Interviewer: A leucine sits on a helix of the tapeworm protein MIX23, offering a greasy side chain right beside acidic neighbours.

The target sequence is: MDSDIPCNDFLRFSKLLHTWRKSDDRINNELNAALPTASFAKSVDATKQCASFFAELSRLHKERFAAIKQCISSSSKRISDMKSQLETSPDSPDNEKIPVALRKEQLQLRQFQSELLDEEIIQNSALKVLYERCRDHYNNPAFDRFK

The starting minibinder is: SDDDDEEEADEARVDRVARFLLSRGSSPESLAAFAGEMLFPRLPILHPDGAFTEADLRRALPPLLPALRRAGGDPEGQLAALRSFVRRVLYGRN

Predicted complex (target, then binder):
């Protein structure tokens, strides 16, 4: 997954990320199925299942966050390289295309940065749902913001 | 019109972030604290060219608390204060 992130094409990245984010709902739906009558059975099994779902959700969130940060870094570097080319070779005929490419990349960077902000919101929402279902069975420092 | 589309998209992001911040706190103090906690660590990623620095955020954050208090618990007034703050941090505009 990480080696094939399409950081040069925001549309492809956005489609990947949209699909990837649906996994939060899948995990929470699996949690609901795993804890059908948990109010009657406060068992070690419920604790182990909640810990497993937290670990899986945390892994997915770390991977998505890393991918978004990777694309911000990649896009920022392409912008820096294009600005450097304009500065060091201002009369080059190759520079005719750079201002358009620079504008396009600057717009992409803003889009990647917007996905980072949205990711914060999405991750918080998914973690809150997990906390609310697991608070009687499993505790983690990540839940402290909801208490 | 391209400029209008970009400005409209910028404002949509400002609104989404401001509404998220408002949803996380119930008091002016908690709203201001969360706004700082969300935005301080992300400044280098959001402003890789240094156009808005930690020093700028340290100047922008203190006025947020009295603005939230003046809203007197009115969610629309608090949202307006948060939008103004977020717009300044993301885009350097009031």
């Amino acid at each position: 997954m990480d080696s094939d992130i399409p950081c040069n094409d925001f549309l492809r990245f956005s489609k990947l990320l949209h699909t990837w984010r649906k996994s939060d709902d899948r995990i929470n739906n699996e949690l609901n199925a795993a804890l059908p009558t948990a109010s009657f059975a406060k068992s070690v099994d419920a604790t182990k299942q909640c810990a497993s779902f937290f670990a899986e959700l945390s892994r997915l969130h770390k991977e998505r966050f890393a991918a978004i940060k990777q694309c911000i870094s990649s896009s920022s570097k392409r912008i820096s390289d294009m600005k450097s080319q304009l500065e060091t070779s201002p009369d080059s005929p190759d520079n005719e295309k750079i201002p358009v490419a620079l504008r396009k990349e600057q717009l992409q960077l803003r889009q990647f940065q917007s996905e980072l902000l949205d990711e914060e919101i999405i991750q918080n929402s998914a973690l809150k749902v997990l906390y609310e279902r697991c608070r009687d069975h499993y505790n983690n420092p990540a839940f402290d913001r909801f208490k | 019109s391209d400029d209008d589309d970009e400005e409209e998209a910028d404002e949509a992001r400002v609104d989404r972030v401001a509404r998220f911040l408002l949803s996380r706190g119930s008091s002016p103090e908690s709203l201001a604290a969360f706004a700082g906690e969300m935005l301080f660590p992300r400044l280098p990623i959001l402003h890789p060219d240094g156009a808005f620095t930690e020093a700028d955020l340290r100047r922008a954050l203190p006025p947020l608390l009295p603005a939230l208090r003046r809203a007197g618990g009115d969610p629309e007034g608090q949202l307006a204060a948060l939008r103004s703050f977020v717009r300044r941090v993301l885009y350097g505009r009031n």

How do they meet?

Designer: Every structure and outcome here is computed, with no binder made or measured. That leucine, target Leu117, touches binder Val17, Leu46 and Leu90, each from a different helix. Binder Glu6, Asp10 and Arg16 form salt bridges with target Arg103, Arg110 and Asp118, respectively. Each round is compared with the reference, the best design so far.

Interviewer: What does R42L do, in the binder's second helix?

Designer: It ranks far higher and becomes the reference. Arginine forms a salt bridge with target Glu120, while leucine simply rests against that residue. A compact nonpolar side chain may suit this spot near the target's leucines better than a flexible, charged one.

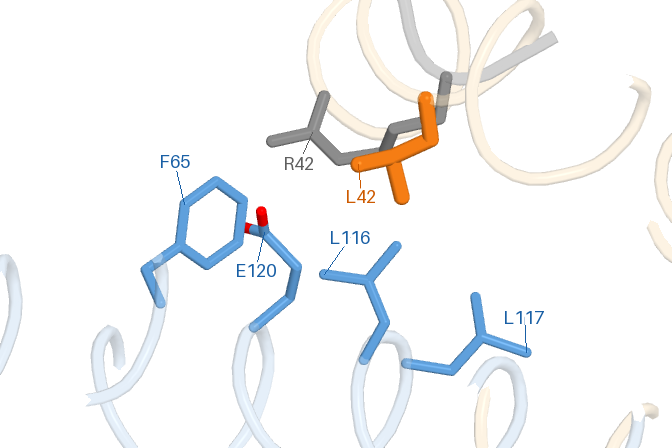
R42L is shown with the old side chain gray, the new one orange, and target Phe65, Leu116, Leu117 and Glu120 blue. Dashes in these pictures mark polar contacts in a single prediction; the text follows the consensus of the predictions, so the two can differ.

Interviewer: And L46T, a turn further along?

Designer: That ranks far lower. Binder Leu46 nestles against target Gln113, Leu116 and Leu117, and its backbone hydrogen-bonds to Gln113. With threonine, the binder cannot be placed reliably, perhaps because the shorter, more polar side chain covers that patch poorly.

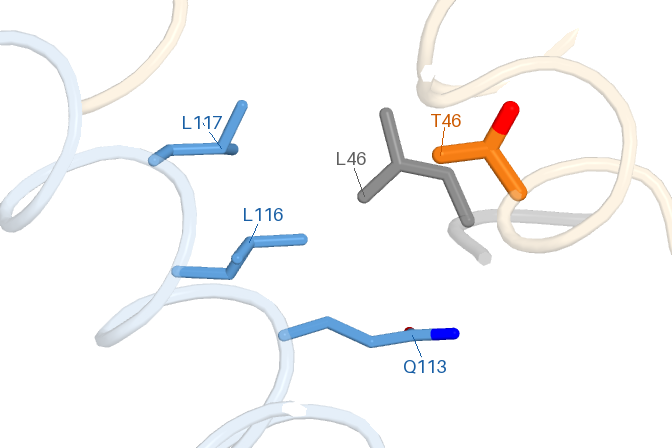
L46T is overlaid on the reference pose beside target Gln113, Leu116 and Leu117.

Interviewer: What about R16N, in the first helix?

Designer: The ranking is about level, so Arg16 stays. Its salt bridge to target Asp118 becomes a hydrogen bond, suggesting that a neutral polar partner can serve here.

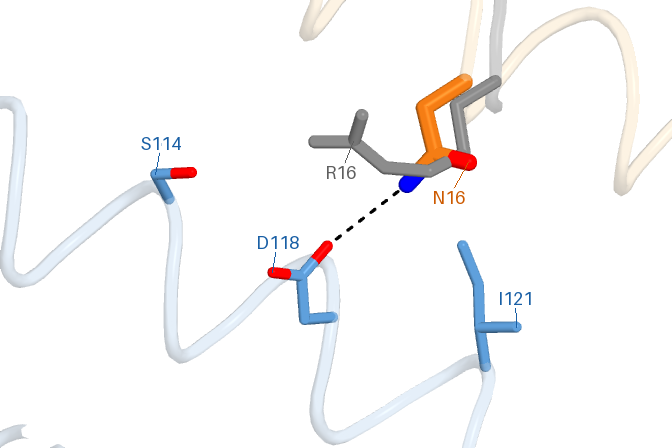
R16N appears with target Ser114, Asp118 and Ile121.

Interviewer: How does R24I fare, further down that helix?

Designer: It also ranks about the same and is not kept. Arginine hydrogen-bonds to target Asn124 and the backbone of Arg145. Isoleucine instead leans on target Phe146, while binder Phe34 picks up Arg145, so new packing may offset the lost bonds.

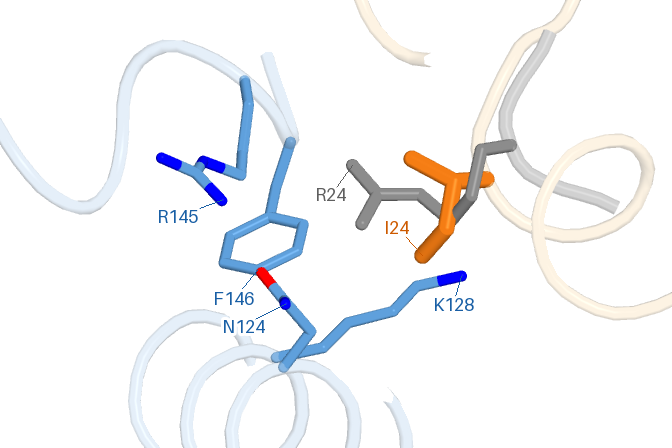
R24I is drawn among target Asn124, Lys128, Arg145 and Phe146.

Interviewer: What happens with L46Y?

Designer: It is computed to be strongly unfavorable. Leucine's fit against target Gln113, Leu116 and Leu117 gives way to an uncertain binding arrangement. The ring may be too bulky, though there are no dependable contacts to confirm that.

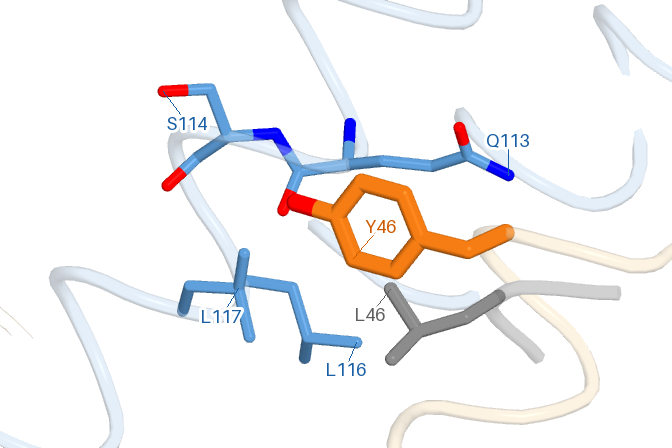
L46Y is superimposed on the reference pose near target Gln113, Leu116 and Leu117.

Interviewer: And R24K?

Designer: It ranks lower. Lysine keeps the charge and the hydrogen bond to target Asn124 but loses the one to the Arg145 backbone. Isoleucine gives up both without penalty, so that loss alone is an incomplete explanation.

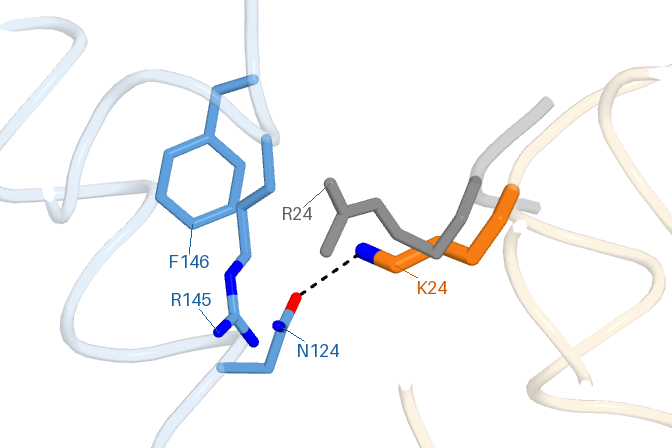
R24K is shown beside target Asn124, Arg145 and Phe146.

Interviewer: What comes of V17I, in the first helix?

Designer: The design ranks far lower. In the reference, valine only grazes target Ile121, whereas isoleucine presses on both Leu117 and Ile121. More contact need not mean a better fit: the extra carbon may crowd the meeting helices.

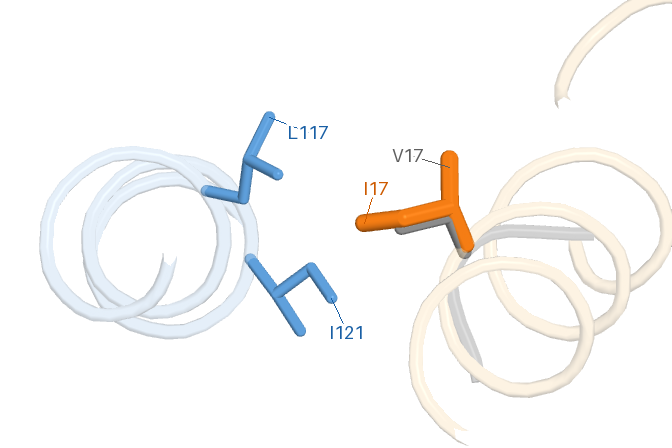
V17I appears with target Leu117 and Ile121.

Interviewer: And F20Q, one turn on?

Designer: It is computed to be unfavorable. Phenylalanine lies across target Ile121 and Asn124, and glutamine retains only Ile121. Binder Arg13, Arg24 and Ile45 also lose contacts with target Leu117, Asn124 and Ile72, respectively, so the ring may help seat the wider interface.

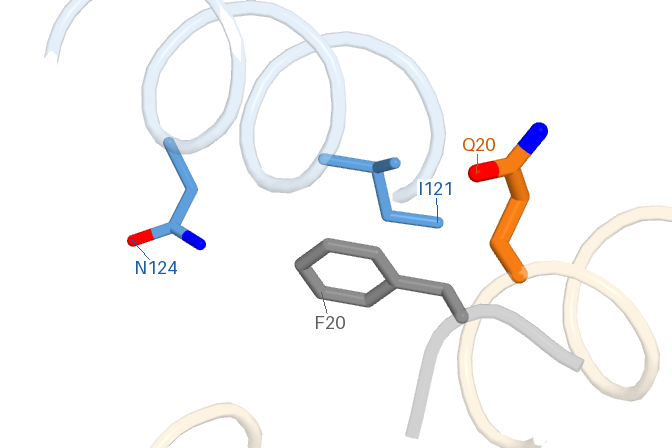
F20Q is drawn with target Ile121 and Asn124.

Interviewer: Where does L46A land?

Designer: It ranks far below the reference. Alanine trims the side chain that meets target Gln113, Leu116 and Leu117 to a methyl group, and no trustworthy pose emerges. Being nonpolar is apparently insufficient without leucine's reach.

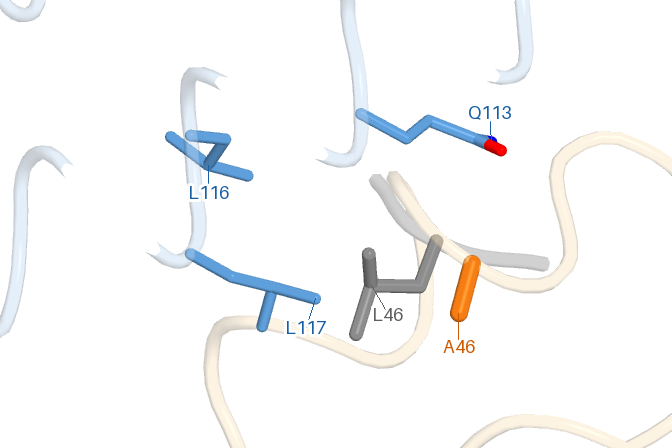
L46A is laid over the reference pose with target Gln113, Leu116 and Leu117.

Interviewer: What about A9E, early in the first helix?

Designer: The ranking is essentially unchanged, and alanine stays. Neither side chain makes lasting contact with the target, which probably explains why the added charge matters so little.

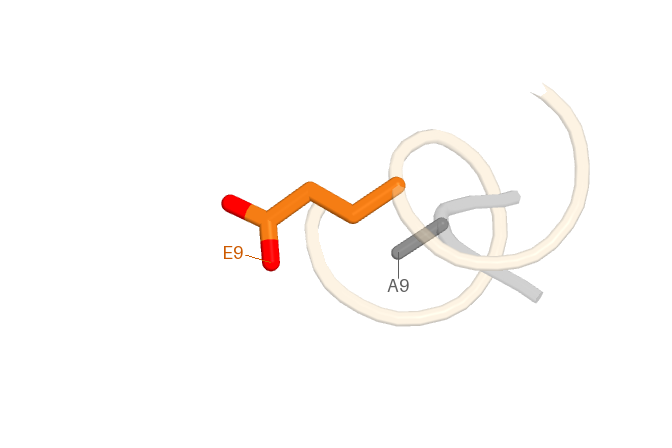
A9E is shown with no target residue near enough to draw.

Interviewer: How does F20N compare?

Designer: It ranks lower. Asparagine keeps target Ile121, drops Asn124 and hydrogen-bonds to Asp118, while binder Ile45 gains target Phe65. Those additions seem unable to replace a broad aromatic surface.

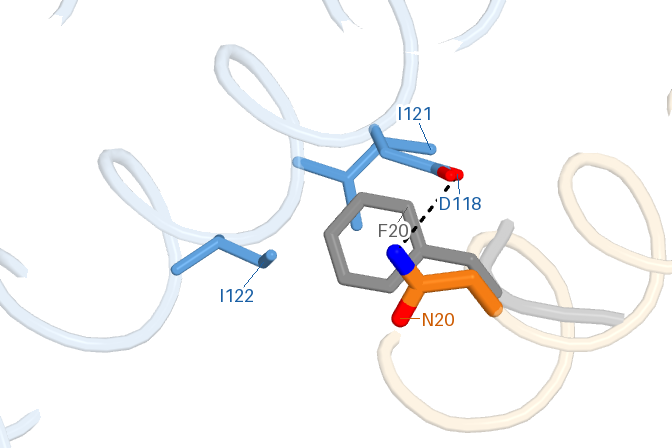
F20N appears with target Asp118, Ile121 and Ile122, with the reference binder overlaid on the variant's pose.

Interviewer: And R13M, also in the first helix?

Designer: It is computed to be strongly favorable and joins R42L in the reference. Both side chains lie against target Ser114 and Leu117, though only arginine hydrogen-bonds to the serine. Methionine plausibly covers the leucine without the cost of partly burying a charge.

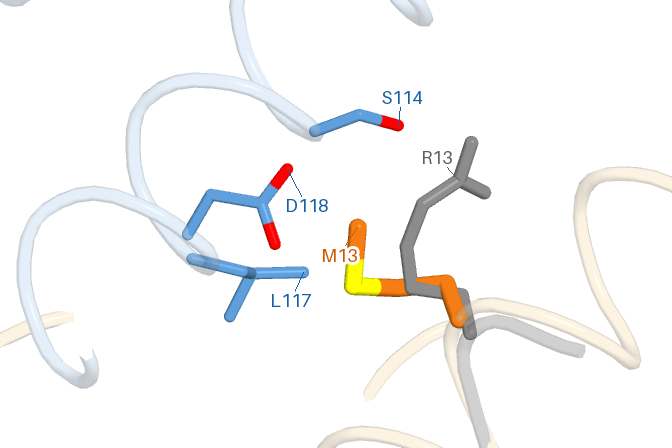
R13M is drawn beside target Ser114, Leu117 and Asp118.

Interviewer: What does F20K do on that background?

Designer: It ranks far lower. Lysine touches target Ile121 but misses Asn124. Binder Met13 loses target Leu117, and binder Pro48 replaces Ile45 against target Ile72. Again, a polar side chain seems a poor substitute for the ring.

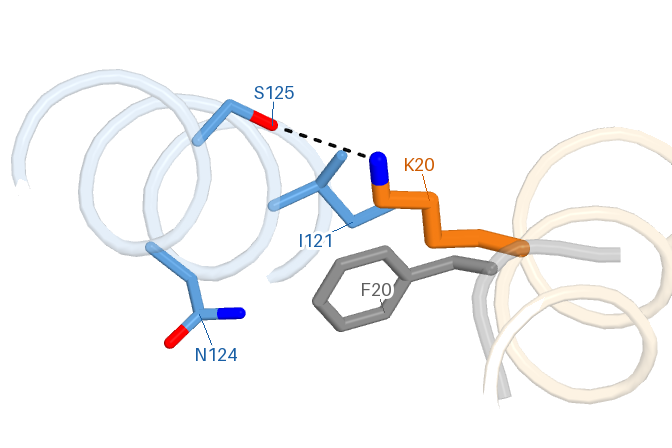
F20K is shown with target Ile121, Asn124 and Ser125.

Interviewer: And R24Y?

Designer: That edit is computed to be unfavorable. Arginine's hydrogen bond to target Asn124 is exchanged for tyrosine's contact with Lys128 and Phe146, and binder Pro48 leaves target Ser76. Isoleucine also reaches Phe146, so the contacts do not clearly explain why tyrosine fares worse.

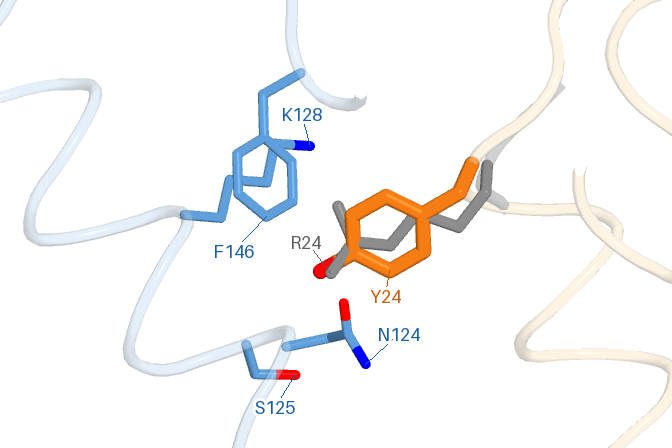
R24Y appears among target Asn124, Ser125, Lys128 and Phe146.

Interviewer: What is the result of L46S?

Designer: It ranks much lower. The reference leucine touches target Gln113 and Leu117, while serine leaves the binder's placement unresolved. Like threonine, it probably offers too little nonpolar surface.

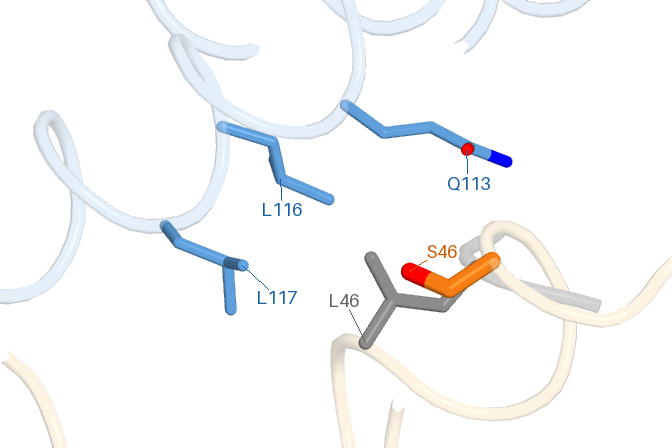
L46S is overlaid on the reference pose beside target Gln113, Leu116 and Leu117.

Interviewer: And L46K?

Designer: It is computed to be highly unfavorable. The binder adopts a different pose, where lysine has no consistent partner in place of target Gln113 and Leu117. Its charged tip is presumably ill suited to the patch leucine covers.

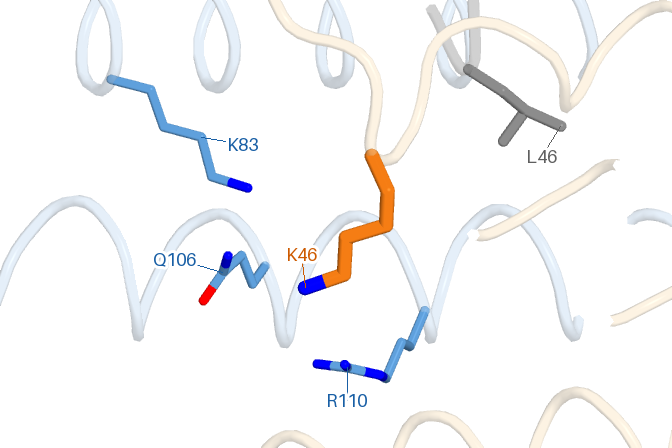
L46K is shown with target Lys83, Gln106 and Arg110, with the reference binder superimposed on the variant's pose.

Interviewer: What about I45Y, next door in the second helix?

Designer: It ranks higher and is carried forward. Tyrosine keeps isoleucine's contacts with target Lys69, Ile72 and Leu116, and its backbone makes a hydrogen bond to Gln113 that the reference lacks. Binder Leu46 stops resting against Gln113 but keeps its own backbone bond. The larger ring may settle this helix more comfortably.

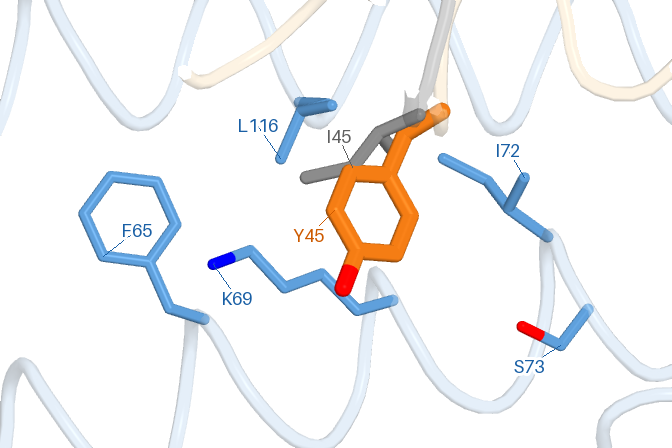
I45Y is drawn among target Phe65, Lys69, Ile72, Ser73 and Leu116.

Interviewer: Which design is best overall?

Designer: R13M/R42L/I45Y, which ranks far higher than the start and has a confidently predicted interface. Here binder Leu42 rests on target Leu116, and binder Met38 meets target Glu120.

Its sequence is: SDDDDEEEADEAMVDRVARFLLSRGSSPESLAAFAGEMLFPLLPYLHPDGAFTEADLRRALPPLLPALRRAGGDPEGQLAALRSFVRRVLYGRN

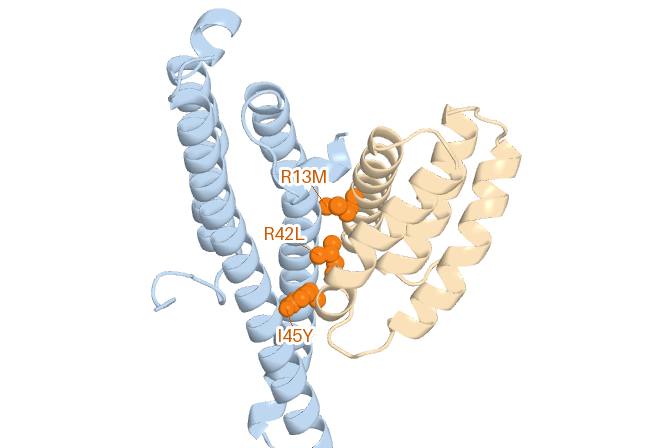
The whole complex shows the target in pale blue, the binder in pale orange and the R13M/R42L/I45Y side chains as orange spheres.

Interviewer: So what does this target want from a binder?

Designer: The predictions favor closely fitted nonpolar cover for target Leu116, Leu117 and Ile121. On the binder, that means leucine at 46, valine at 17 and phenylalanine at 20, with methionine at 13 and leucine at 42 preferred over arginine despite its polar bonds. Tyrosine at 45 extends the cover to target Lys69 and Ile72, and the backbone at 45 and 46 bonds to target Gln113.

Salt bridges flank this patch, although binder position 16 tolerates asparagine. Position 24 accepts arginine or isoleucine better than lysine or tyrosine. Above all, the predictions argue against small, charged or bulky aromatic replacements at 46, polar ones at 20, and even isoleucine's extra carbon at 17.